# Mutating a minibinder against RibD

The target was the riboflavin biosynthesis protein RibD from Anaerolineae.

Target sequence: MGNVVLYIATSLDGYIATEDGGVAWLDQFNDGGGEDFGYSAFQDTVGAVIMGGKTYRQVLGFGEWSYQNLPSYVVTSQPLAEHPDADVRRVEGDFGALVQTIKAETDKDIFFVGGAQLIKAFVEQDLIDSYRIFVMPVMLGKGIPLFAELNSIQAVTLTDTRTFPQGVVELRYTVQHIS

Starting binder sequence: GARAAFRALRREYNALFRLQDNLADPPDSDVPPDEILSLDELAERADAVKARFEEKRDVALAYGATPEVLRLVDQFENHYRYAMQDIELYRAAQ

Modelled complex:
Amino acid sequence: MGNVVLYIATSLDGYIATEDGGVAWLDQFNDGGGEDFGYSAFQDTVGAVIMGGKTYRQVLGFGEWSYQNLPSYVVTSQPLAEHPDADVRRVEGDFGALVQTIKAETDKDIFFVGGAQLIKAFVEQDLIDSYRIFVMPVMLGKGIPLFAELNSIQAVTLTDTRTFPQGVVELRYTVQHIS
Amino acid sequence: GARAAFRALRREYNALFRLQDNLADPPDSDVPPDEILSLDELAERADAVKARFEEKRDVALAYGATPEVLRLVDQFENHYRYAMQDIELYRAAQ
Repeated sequence: MGNVVLYIATSLDGYIATEDGGVAWLDQFNDGGGEDFGYSAFQDTVGAVIMGGKTYRQVLGFGEWSYQNLPSYVVTSQPLAEHPDADVRRVEGDFGALVQTIKAETDKDIFFVGGAQLIKAFVEQDLIDSYRIFVMPVMLGKGIPLFAELNSIQAVTLTDTRTFPQGVVELRYTVQHIS
Repeated sequence: GARAAFRALRREYNALFRLQDNLADPPDSDVPPDEILSLDELAERADAVKARFEEKRDVALAYGATPEVLRLVDQFENHYRYAMQDIELYRAAQ
């Protein structure tokens, strides 16, 4: 049974985007294909993708589709524009049921992309199994927090750390689910 | 100078992306439901952003067609195209 994995970059001070939703502050870490922070290897472990509607529209604007032929579930009640290279499936409603359906269809992991409000919802419903957090050596000062105000304390266990050139640190945590 | 022109261009790019929040819904939206713009207001504001972006694009290109300026121009065109497609999809669904 695969894991729901939040794989995401954050500023040192805990933001995933500037206040206007922009991610251009990450561009300085894109060296044109040299260092991918383990993204290709991670993607080989993935059998499905989950993202919010805002995140999907942001990805569309970038032009290239980073999720290959993976079934990509976009959480929204709104109709979605199509990307010619994407297997996009619009979903809404019960996130626990969605996760169970996907886990029944694949033994591979679920790439949980974001955004911030969907992260909050999944964290609060105990639907994230593990975190791969890339701490970038930049302080934004303000912005959209990776973890908005949560309604409870949740325990996590550190399973690995890795450092990269440019001062990036990956932290890997697993969630201690209440059984 | 060139850096200031690029920053001005990026601000308009981000303004368009922020307007797209009006097409999101909970839990993925930062816009309160009672503050969401009508589709006509959204299209009007997106067109205003596009006009300002094009003005600032011309200023930035006068300093040189650098890869980062050209990439931002391409990404803006993609965002604008998909935002307008979303508006048409939402209208057809009503």

Every structure and outcome here came from prediction rather than measurement.

## Step 1: N to F at position 14, D to E at position 28

With these mutations, the binder was expected to bind about as tightly as the starting design, our first incumbent. In the binder's first helix, F14 gave up a hydrogen bond to target D20 but rested against D20 and G22. In the following loop, E28 still held target K54 but let go of G52 and G53. The incumbent stayed.

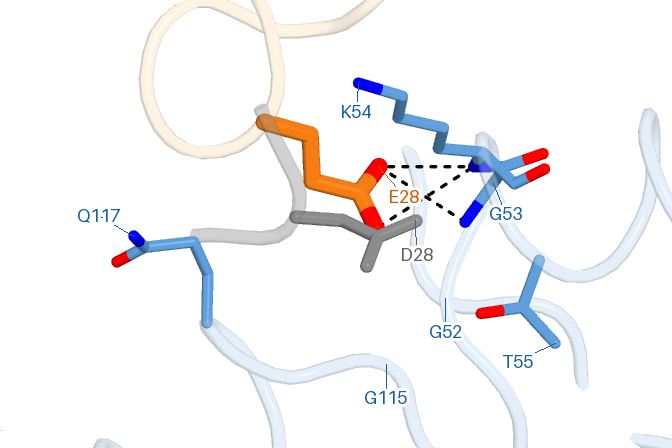
D to E at position 28 near target G53 and K54, with the old side chain gray, the new one orange and target residues blue. The close-ups each come from a single predicted structure, whose polar contacts are dashed; the description keeps to bonds found in a majority of the models.

## Step 2: Q to E at position 20, A to M at position 24, D to E at position 28

This variant's predicted binding paralleled the incumbent's, so it was set aside. Binder E20 made no lasting contact, while the longer M24 lay against target K54 and R57. E28 touched target G52 and G53 without aspartate's backbone hydrogen bonds, so gains and losses may have cancelled.

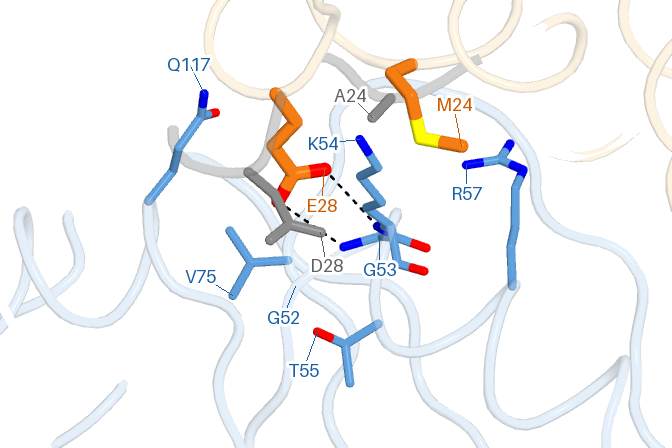
D to E at position 28 and A to M at position 24, near target K54 and R57.

## Step 3: Q to R at position 75, Y to M at position 90

After these mutations in the binder's third helix, the complex was predicted to form about as readily. R75 stayed against target F62 and added a salt bridge to target D27, while M90 covered target Q78 and P79 as tyrosine had. An extra charge pair brought no evident benefit, and neither mutation was kept.

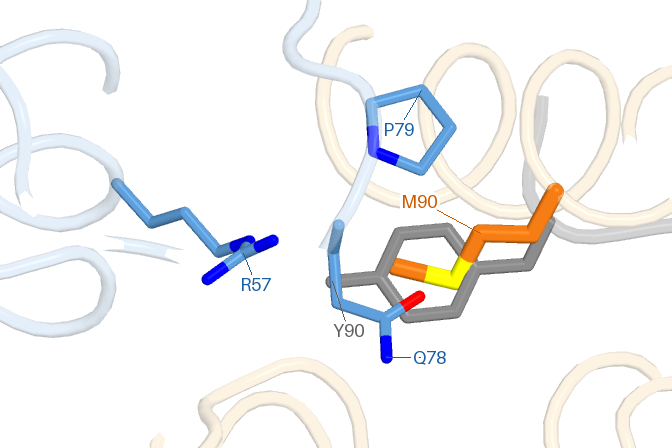
Y to M at position 90, near target Q78 and P79.

## Step 4: Q to T at position 85

For this variant, computed affinity roughly matched the incumbent's. Glutamine in the third helix had only grazed target A81, and the shorter, branched threonine settled against it. That small adjustment left the incumbent in place.

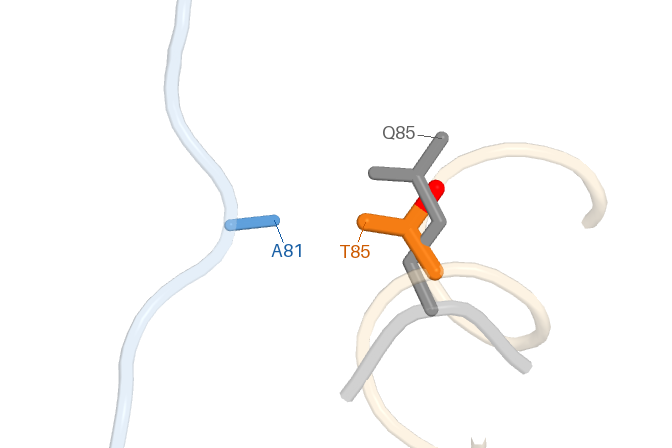
Q to T at position 85, beside target A81.

## Step 5: Y to Q at position 90

Relative to the incumbent, this mutation strengthened the predicted association. Glutamine preserved the contacts with target Q78 and P79, so what changed? Target R57 gained a salt bridge to binder D86 and a hydrogen bond to the backbone of binder L23. Perhaps removing the ring made room for R57. Yet both contacts had also appeared in step 3, with methionine here and no gain, so they were at most a partial explanation. Q90 was carried forward.

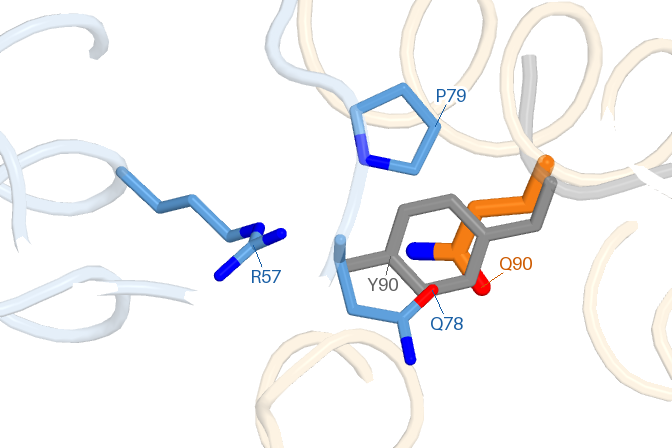
Y to Q at position 90, near target R57, Q78 and P79.

## Step 6: Y to A at position 82

With alanine here, the binder was expected to bind far less tightly. The tyrosine had reached from the third helix to target L60, and without it the binder could not be placed reliably. A methyl group probably could not fill the ring's space. Y82 stayed.

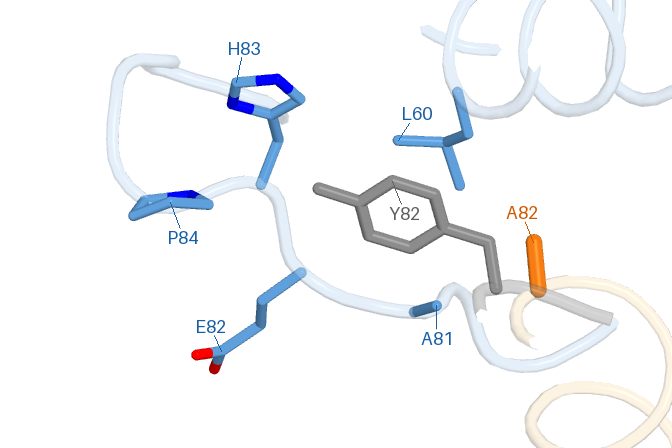
Y to A at position 82, near target L60 and A81.

## Step 7: D to E at position 30

This variant's modelled binding was on a par with the incumbent's. The loop aspartate had formed a salt bridge with target K54, which glutamate scarcely reached. That bridge therefore seemed dispensable, although D30 was retained.

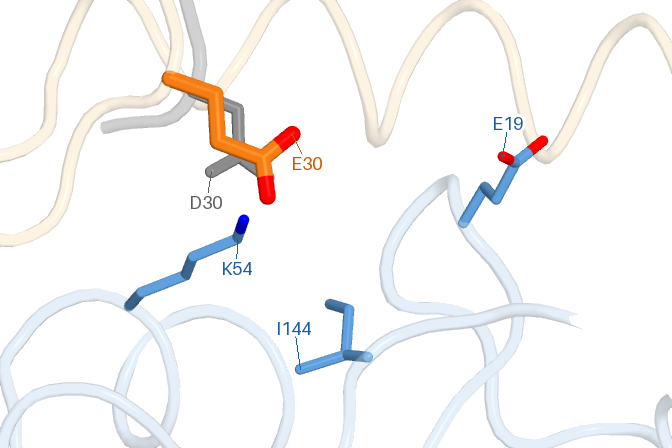
D to E at position 30, near target E19 and K54.

## Step 8: A to D at position 24, P to G at position 27

Once the binder carried both loop mutations, the complex was predicted to form more readily. Alanine had only brushed target R57, whereas D24 formed a salt bridge with it and leaned on target K54. An acid plausibly suited this positively charged helix. G27 lost proline's faint touch on target Q117, but may have let the loop relax. Neither was tested alone, and both entered the incumbent.

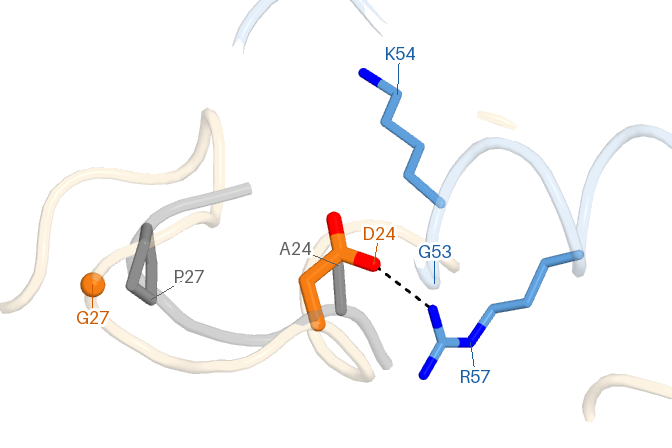
A to D at position 24 and P to G at position 27, with target K54 and R57.

## Step 9: L to F at position 23, D to E at position 86

For this pair, predicted affinity fell below the incumbent's. F23, in the first helix, stayed against target R57 and added a hydrogen bond through its own backbone. E86 formed a salt bridge with R57 but lost aspartate's hydrogen bond to the backbone of target A81. That loss may have outweighed the gains, though the bulkier F23 could also have been responsible. Both were dropped.

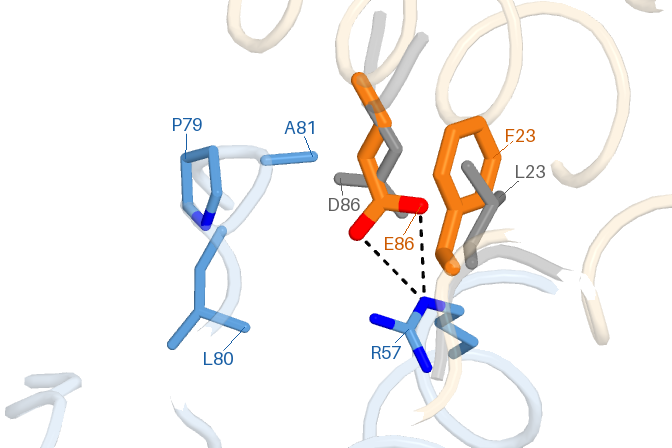
D to E at position 86 and L to F at position 23, near target R57 and A81.

## Step 10: F to W at position 17, L to I at position 23

Compared with the incumbent, these first-helix mutations greatly weakened the predicted association. F17 had lain against target D20, G21 and Q58, and L23 against target R57. A larger ring or a branch nearer the backbone might have spoiled the fit, but no trustworthy arrangement emerged to tell us. The incumbent stood.

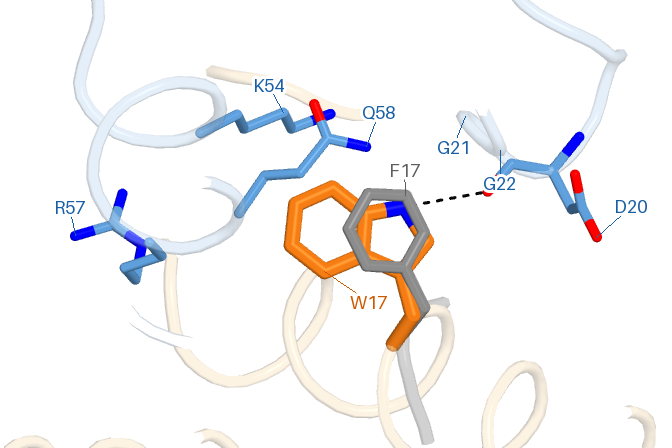
F to W at position 17, near target D20, G21 and Q58.

## Step 11: F to L at position 17, D to E at position 28, Q to I at position 85

With all three mutations, the binder was expected to bind more tightly. By now D28 only skimmed target Q117, and the longer E28 reached target K54 and hydrogen-bonded to its backbone. I85 set a nonpolar surface against target A81, while L17 gave up phenylalanine's contacts.

We could not credit any one change. E28 had appeared without a gain in steps 1 and 2, before the loop acquired D24 and G27, and closer contact with target A81 had not helped in step 4. The trio became part of the incumbent.

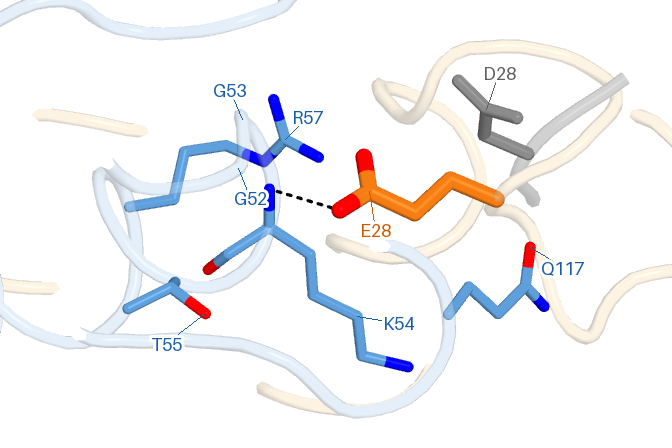
D to E at position 28, near target K54 and Q117.

## Step 12: H to Q at position 79

This variant's predicted binding ran level with the incumbent's. In the third helix, glutamine stayed against target G61 and exchanged contact with target Q58 for a hydrogen bond to the backbone of target R57. It looked like an even trade, and H79 remained.

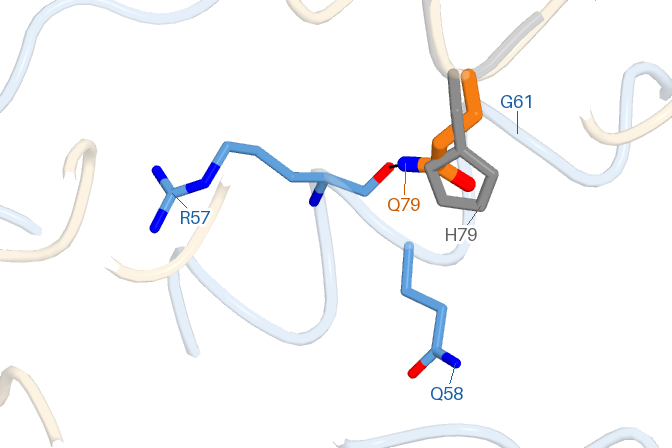
H to Q at position 79, near target R57, Q58 and G61.

## Step 13: N to K at position 78

With lysine at this third-helix site, the complex was predicted to form less readily. Asparagine had hydrogen-bonded to the backbone of target G61. Lysine lay along target G61 and G63 without that bond, suggesting that a short, well-placed amide mattered more than extra reach. N78 was kept.

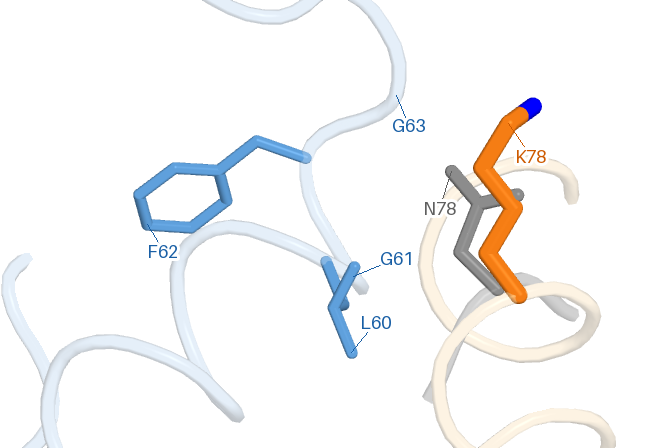
N to K at position 78, near target G61 and G63.

## Step 14: L to D at position 23, D to Q at position 24, L to W at position 89

For this variant, computed affinity dropped far below the incumbent's. It removed the leucine resting on target R57 and the charge paired with that arginine, and put a bulky ring where L89 had met target P79 and L80. Any of these could have hurt, and the modelled complex was too uncertain to separate them. None was kept.

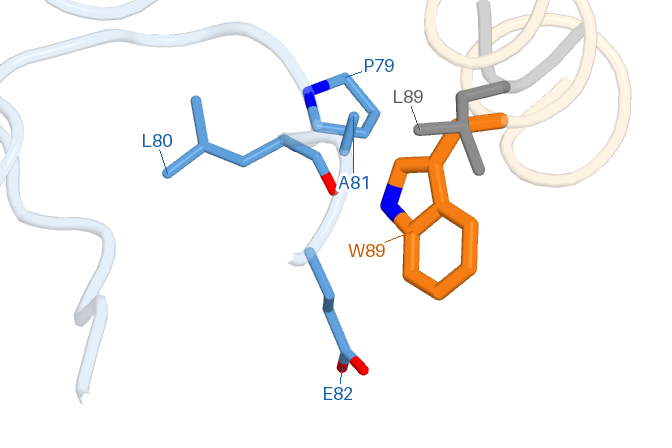
L to W at position 89, near target P79 and L80.

## Step 15: P to E at position 26, D to N at position 86

Relative to the incumbent, this pair weakened the predicted association. E26 lost only a glancing contact with target Q78, and N86 preserved the hydrogen bond to the backbone of target A81, so the contacts explained little. Losing proline's stiffness in the loop, or a negative charge near target R57, might have mattered. The incumbent stayed.

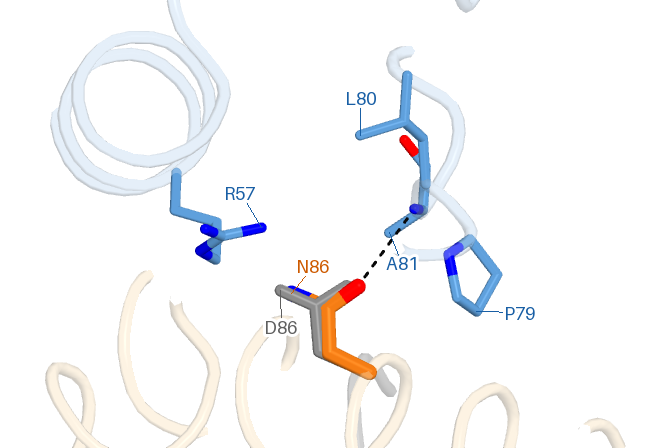
D to N at position 86, near target R57 and A81.

## Step 16: G to A at position 27, L to R at position 89

With these mutations, the binder was expected to bind much less tightly. In the incumbent, the backbone of G27 hydrogen-bonded to target Q117, and alanine lost that bond. R89 gained a hydrogen bond to the backbone of target L80 but left target P79. Either a less flexible loop or the loss of leucine's nonpolar fit could have been the cause. Both mutations were discarded.

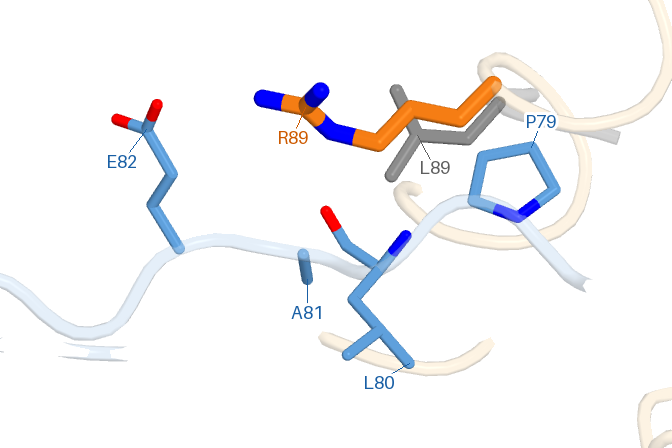
L to R at position 89, near target P79 and L80.

## What this target wanted from a binder

The best design came from step 11 and was predicted to bind far better than the start, with a confidently modelled interface. It carried L17, D24, G27, E28, I85 and Q90.

Final binder sequence: GARAAFRALRREYNALLRLQDNLDDPGESDVPPDEILSLDELAERADAVKARFEEKRDVALAYGATPEVLRLVDQFENHYRYAMIDIELQRAAQ

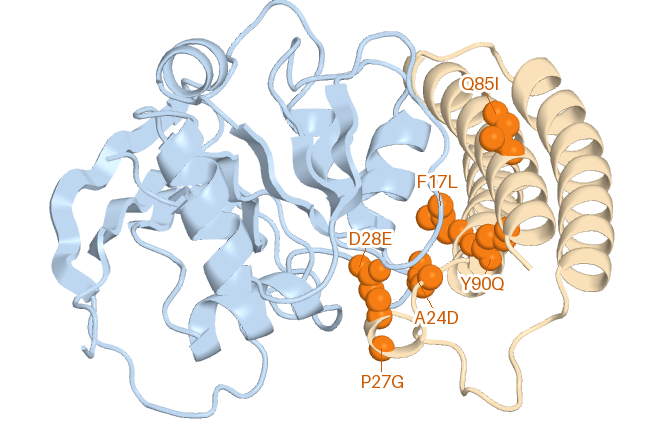
The whole final complex, with the target pale blue, the binder pale orange and side chains that differ from the start as orange spheres.

The predictions favored an acidic binder loop facing target K54 and R57. D24 paired with R57, E28 held the K54 backbone, and L23, just before the loop, gave R57 a nonpolar surface. Binder G27 bonded to target Q117, and D25, never varied, to target T76 and S77.

Along the binder's third helix, they favored a short amide at 78 for the backbone of target G61, an aromatic ring at 82 against target L60, and glutamine over tyrosine at 90. Isoleucine at 85, aspartate at 86 and leucine at 89 suited the target's P79 to A81 loop, though that evidence came from combined mutations.

The predictions argued against alanine at 82 and lysine at 78, and, less directly, against replacing binder L23, D86 or L89 or enlarging position 17. They also gave little reason to chase salt bridges for their own sake, since several variants gained one and fared no better.